# Nanobody replacements at a helical site on a Streptomyces integrase

The site on this Streptomyces integrase poses a mixed chemical problem. Its helices present many positively charged arginines alongside aromatic and aliphatic side chains, so a binder has to cover nonpolar surface while accommodating the charges around it.

The target sequence, which may be one domain of the protein, is: MRFHPFPDDLVTAQRSWTATYEELAHPHATSTTLLRRRLLRLSVQLHFHPYWAHPRPAAGRAELRQLVREQRASRGRTA

The starting binder, a 116-residue nanobody, is: QVQLQESGGGLVQAGGSLRLSCVASGRTDNLLVHVWFRQAPGKERKFVAAILDDETEYAESVKGRFTISRDNAKNTVHLQMNSLKPEDTAVYYCHSISDDDGEDYWGKGTQVTVSS

Modelled complex:
Amino acid sequence: MRFHPFPDDLVTAQRSWTATYEELAHPHATSTTLLRRRLLRLSVQLHFHPYWAHPRPAAGRAELRQLVREQRASRGRTA
Amino acid sequence: QVQLQESGGGLVQAGGSLRLSCVASGRTDNLLVHVWFRQAPGKERKFVAAILDDETEYAESVKGRFTISRDNAKNTVHLQMNSLKPEDTAVYYCHSISDDDGEDYWGKGTQVTVSS
């Protein structure tokens, strides 16, 4: 199992954020109000998460985003 | 590469109003979500309000009193604060999140002091 320092709920929130943003950016997206509200709530959740209150977190926000993008690339090959 | 500058803070009596502004400079065309946080002395930062396009979200403690808005032509986000209470006293921070890999930026903060 690949090690990372992030709590599971933080990774889940980032995964949801990225997926929601990609759905919102889709050229044929309709009914985007719910997607925008979801993205807004996830943005607050991610950036207010207690993990970031630690004075020396083992990994930062860029590493979290990269981890999630790598996970989605390996799983999301079916489009 | 993005700098955020808050302004509009100050001293106001309870029941009064203030309008905060956050001006973004640099590579601002990919900023997606704008957030106001506040931090009272010795307390954690607390969410106040956020905006994405025309969608807004507010902390329960400020609903009906505060309004977040955005002026895209001036790269400026506003927080209109009405019916201010002493418990609104805090440093208010602007925070912006880009659509470019979700990178985020913070302002230096502006002090709001509400006297009774």

Residues are numbered sequentially along each chain, not by an antibody convention. All structures and binding changes are computed by a model, and none is measured. Each variant is built on and compared with the reference, the best design up to that point.

## 1. I97V

I97V scores below the starting design. The binder's Ile97, in CDR3, lies against the target's His47. Valine keeps the branching but is a carbon shorter, which may leave the ring less well covered. The model cannot place the variant reliably, so this remains an inference.

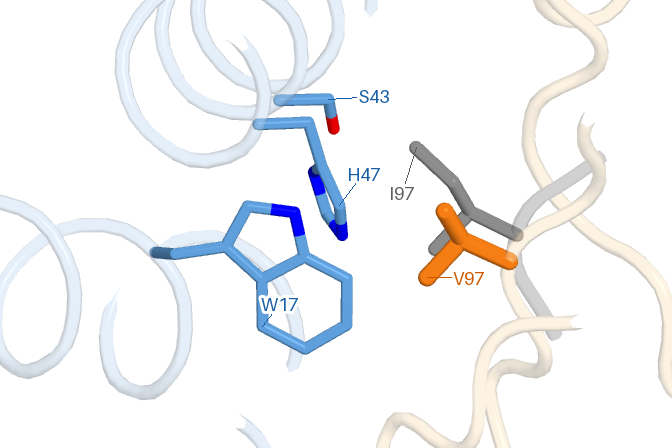
I97V near the target's Trp17, Ser43 and His47, with the old side chain gray, the new one orange and target residues blue. The close-ups each come from a single predicted structure, whose polar contacts are dashed; a bond that most other predictions lack is treated as absent in the text.

## 2. L52Q+D53L+G102Y

L52Q+D53L+G102Y ranks far worse. In the reference, CDR2's Leu52 rests on the target's Arg36, Leu39 and Leu40, Asp53 forms a salt bridge with Arg36, and the backbone of CDR3's Gly102 hydrogen-bonds to target Arg65. The replacements put a polar group on a nonpolar patch, remove a charge partner and add a large ring. Any could be responsible, and the resulting pose is uncertain.

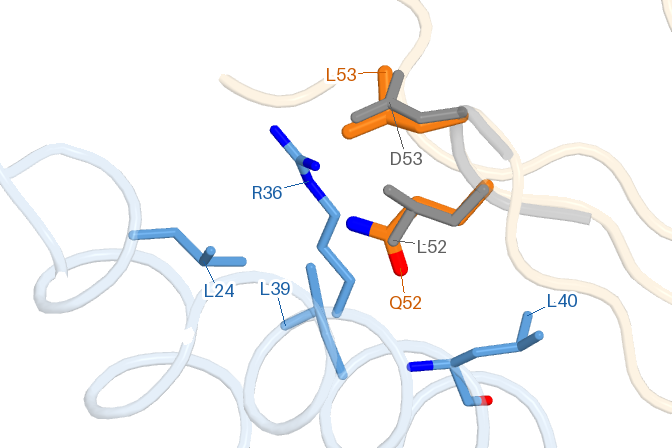
L52Q and D53L beside the target's Leu24, Arg36, Leu39 and Leu40.

## 3. D100P

With D100P, predicted binding is stronger, and the variant becomes the reference. The binder's Asp100, in CDR3, has no consistent partner, whereas Pro100 sits against the target's Tyr21. Proline rings often stack well on aromatic side chains, and the restricted backbone may also steady the loop.

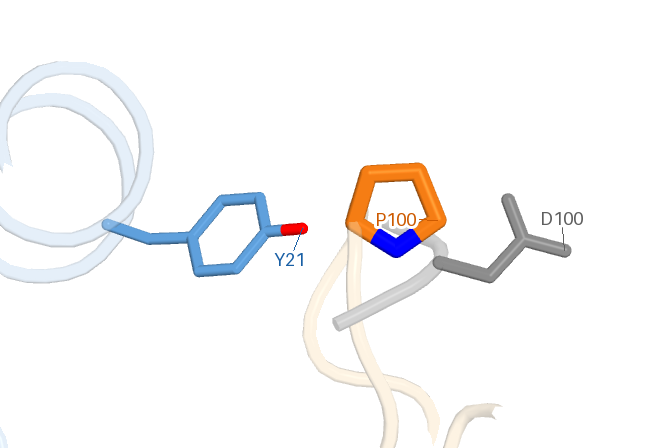
D100P beside the target's Tyr21, with the earlier binder superimposed on the new pose.

## 4. D53T+D54A+T56S

D53T+D54A+T56S scores far below the reference. The binder's Asp53 and Asp54 both pair with the target's Arg36, while Thr56 only grazes target Leu40. Losing both carboxylates from this part of CDR2 is a plausible cause, although the replacements are not separated and no dependable complex emerges.

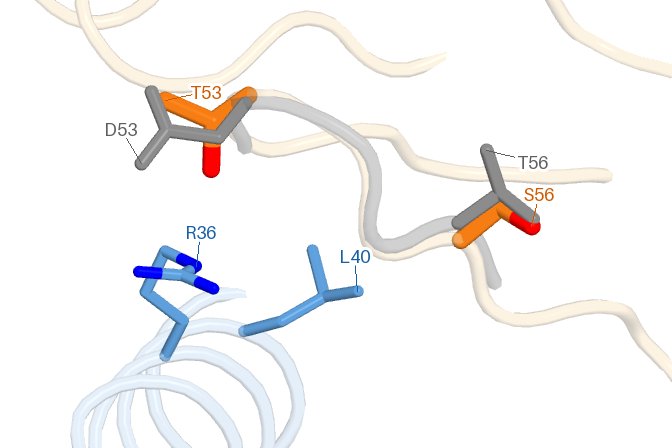
D53T and T56S near the target's Arg36 and Leu40.

## 5. I51P+E55G+S98A

Predicted binding is much weaker for I51P+E55G+S98A. CDR2's Glu55 forms salt bridges with the target's Arg36 and Arg37, which glycine cannot do. The binder's Ile51 and Ser98 make only marginal contact with target Leu40 and Trp17, respectively, but proline at 51 could distort the strand leading into CDR2. With the pose unresolved, lost charge and altered shape are both possible explanations.

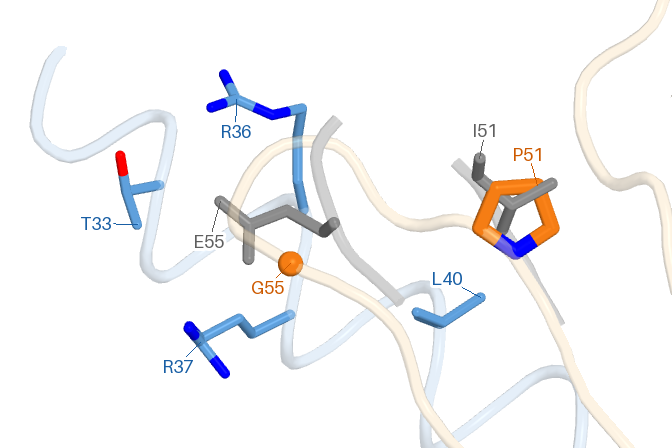
E55G and I51P, superimposed on the earlier pose, near the target's Thr33, Arg36, Arg37 and Leu40.

## 6. P100Y

P100Y ranks worse, so proline stays. Tyrosine could in principle take over Pro100's contact with the target's Tyr21, but the model finds no convincing arrangement. Since proline outranks both aspartate and tyrosine here, its compact shape or backbone restraint may be what counts.

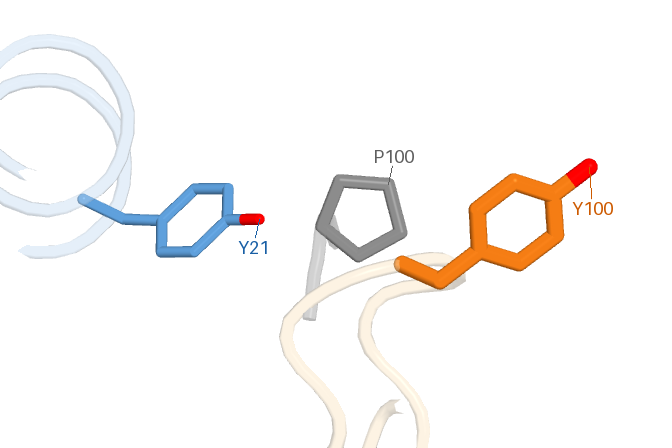
P100Y, superimposed on the earlier pose, beside the target's Tyr21.

## 7. L52M

L52M is predicted to be harmful. The binder's Leu52 nestles against the target's Arg36 and Leu39 in the current reference. Methionine is also nonpolar, but it is unbranched and more flexible, and its placement is uncertain. The result suggests that this patch selects for shape as well as hydrophobicity.

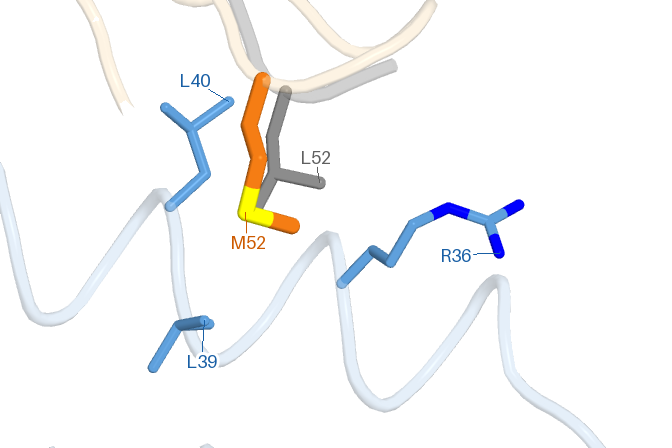
L52M near the target's Arg36, Leu39 and Leu40.

## 8. A50L

A50L scores well below the reference, by a large margin. The binder's Ala50, at the start of CDR2, already meets the target's Leu40 with just a methyl group. Leucine probably needs more room than is available, although the model gives no trustworthy structure in which to confirm crowding.

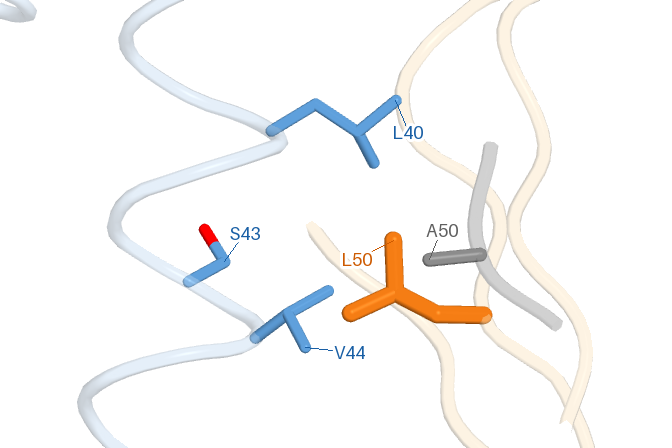
A50L facing the target's Leu40, Ser43 and Val44.

## 9. D99R

D99R ranks better and is carried forward. CDR3's Asp99 touches and hydrogen-bonds to the target's Tyr21; Arg99 keeps the contact but loses the hydrogen bond. Nearby, the binder's Asp101 gains a backbone hydrogen bond to target Gln14 and settles against Arg65. Arginine's long chain and flat, charged end suit an aromatic neighbor, and the benefit may also come from a reseated loop.

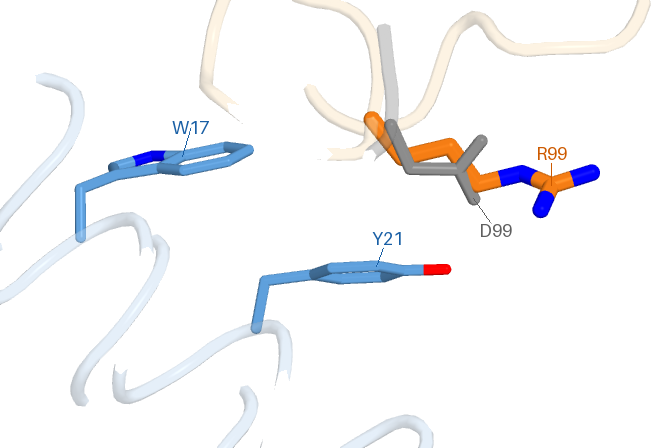
D99R beside the target's Trp17 and Tyr21.

## 10. N30H+E57L+D104S

N30H+E57L+D104S scores above the reference and takes its place. Position 30 in CDR1 has no lasting target contact before or after. In CDR2, Glu57 lies on the target's Leu40 and forms a salt bridge with Arg41, whereas Leu57 makes nonpolar contact with both. In CDR3, Ser104 retains Asp104's hydrogen bond to target His47 but gives up packing against it, along with the salt bridges to Arg61 and Arg65.

Those salt bridges are evidently dispensable in this combination, perhaps because exposed ion pairs barely repay the cost of shedding water. The gain cannot be assigned to any one replacement.

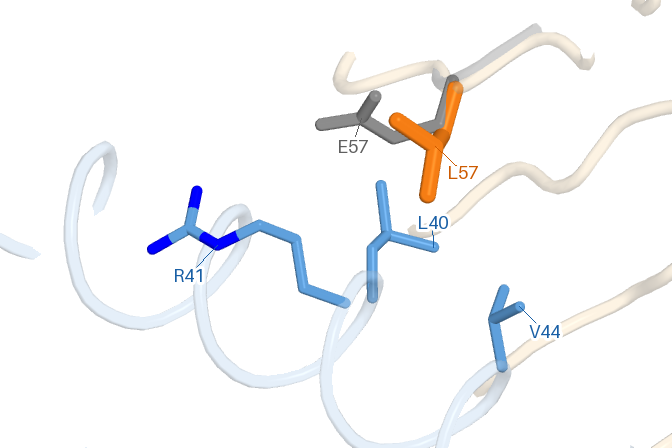
E57L near the target's Leu40, Arg41 and Val44.

## 11. V35P+L52N+R99S

For V35P+L52N+R99S, predicted binding is far weaker. Each replacement alters a packing residue of the binder: Val35 meets the target's Phe48, Leu52 covers Arg36, Leu39 and Leu40, and Arg99 lies on Tyr21. Asparagine and serine offer less nonpolar surface, and proline may disrupt the strand at the end of CDR1. No reliable pose is available to distinguish these effects.

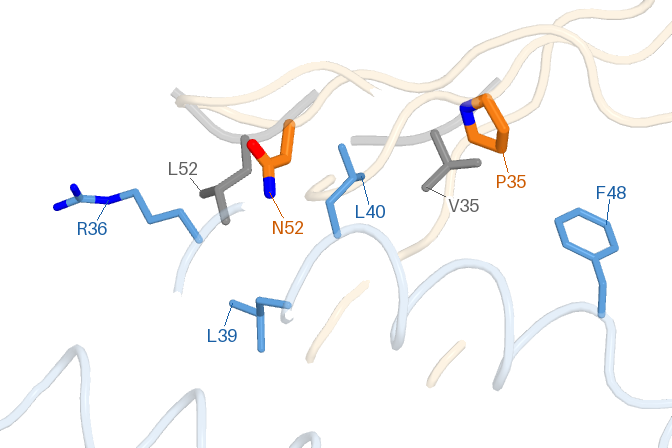
L52N and V35P with the target's Arg36, Leu39, Leu40 and Phe48.

## 12. D29S

D29S is predicted to be harmless, but it brings no gain and the reference stands. Neither aspartate nor serine at this CDR1 position engages the target persistently, which fits the indifference to losing the charge.

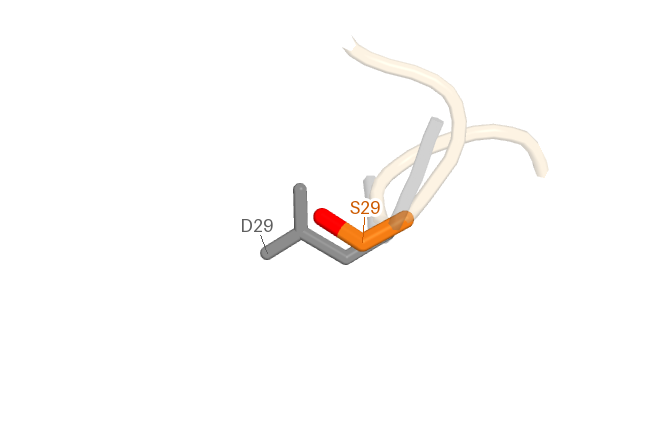
D29S, with no target residue close enough to be drawn.

## 13. T56R

T56R ranks about level with the reference and is not retained. Threonine and arginine at this CDR2 position both just brush the target's Leu40. The longer, charged side chain probably extends into solvent.

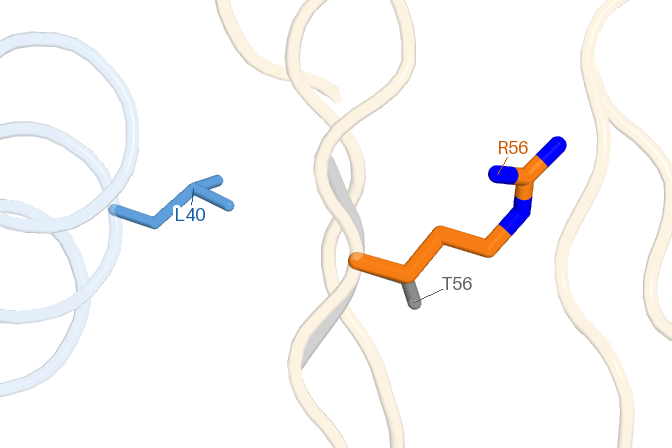
T56R near the target's Leu40.

## 14. L31I+T56R+S98L

L31I+T56R+S98L also scores about the same, leaving the reference in place. The binder's position 31 in CDR1 stays free of regular target contact, position 56 still skims the target's Leu40, and Leu98 in CDR3 is as peripheral to target Trp17 as Ser98 is. The contacts at all these positions are essentially unchanged.

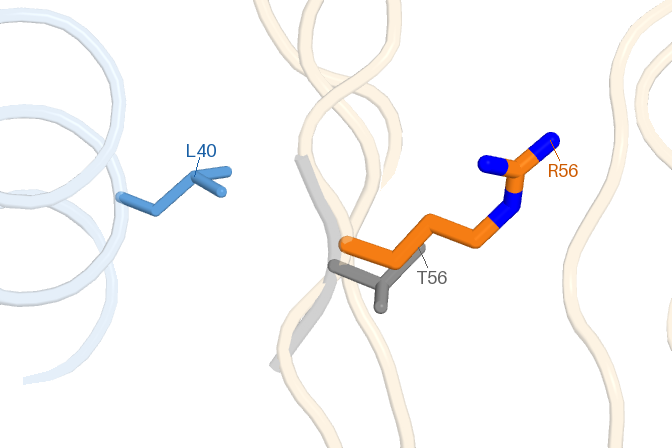
The T56R replacement of this variant near the target's Leu40.

## 15. S98L

S98L alone ranks far worse. The slight contact between position 98 and the target's Trp17 disappears. Elsewhere, the binder's Val35 leaves target Phe48, and Asp101 loses its backbone hydrogen bond to target Gln14, suggesting a wider shift in the interface. The contacts do not explain why the same leucine is tolerated alongside L31I+T56R, so its effect may depend on context.

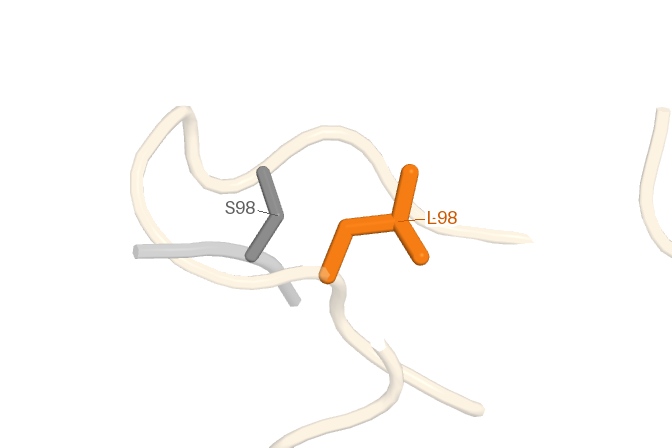
S98L, with no target residue near enough to be shown.

## 16. G102Y

G102Y on its own is predicted to be very harmful. CDR3's Gly102 lightly touches the target's Trp17, His47 and Arg65. Tyr102 presses against Trp17, Ser43, Leu46 and Arg65 and hydrogen-bonds to the backbone of Ser43 and His47, while the binder's Val33 gains contact with Ser43. However, the binder's Val35 parts from target Phe48, and Asp101 and Glu103 no longer pack against Arg65.

The ring appears to win local contacts by displacing others. It could likewise have contributed to the decline in variant 2.

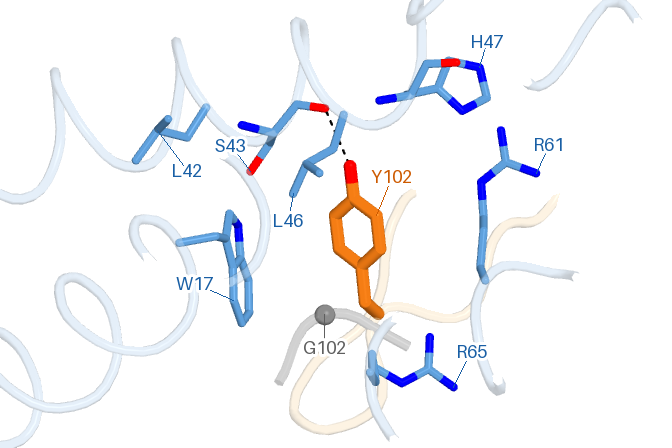
G102Y among the target's Trp17, Leu42, Ser43, Leu46, His47, Arg61 and Arg65.

## The final design

Variant 10 is the best design overall. It carries N30H+E57L+D99R+D100P+D104S, ranks far better than the start and has a confidently predicted interface.

Its sequence is: QVQLQESGGGLVQAGGSLRLSCVASGRTDHLLVHVWFRQAPGKERKFVAAILDDETLYAESVKGRFTISRDNAKNTVHLQMNSLKPEDTAVYYCHSISRPDGESYWGKGTQVTVSS

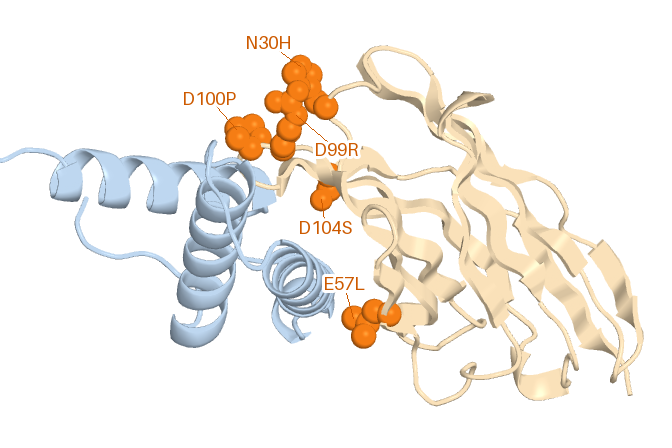
The final complex, with the target pale blue, the binder pale orange and side chains that differ from the start shown as orange spheres.

## What the predictions favor at this site

The predictions favor closely fitted nonpolar side chains along the target's helices. In the binder, leucine at 52 covers target Arg36, Leu39 and Leu40, with a small alanine at 50 nearby, and isoleucine at 97 meets Trp17 and His47. Arginine at 99 and proline at 100 are preferred against target Tyr21. The modelled interface also relies on the binder's Leu32 at Trp17, Tyr21 and Leu39, on Val35, Phe37 and Phe47 around Phe48, and on His95 at His47, though none of these is tested alone.

Acidic residues appear useful in particular places. The binder's Asp53, Glu55 and Asp101 pair with target Arg36, Arg37 and Arg69, respectively, and the combinations that remove Asp53 or Glu55 score poorly. In contrast, leucine at 57 and a hydrogen-bonding serine at 104 serve well together without salt bridges. Positions 29 and 56 tolerate the replacements tried.

The predictions argue against added bulk at 50 or 102, a shorter side chain at 97, methionine at 52, tyrosine at 100 and leucine at 98 by itself. They favor keeping the existing packing intact over adding contacts that disturb it.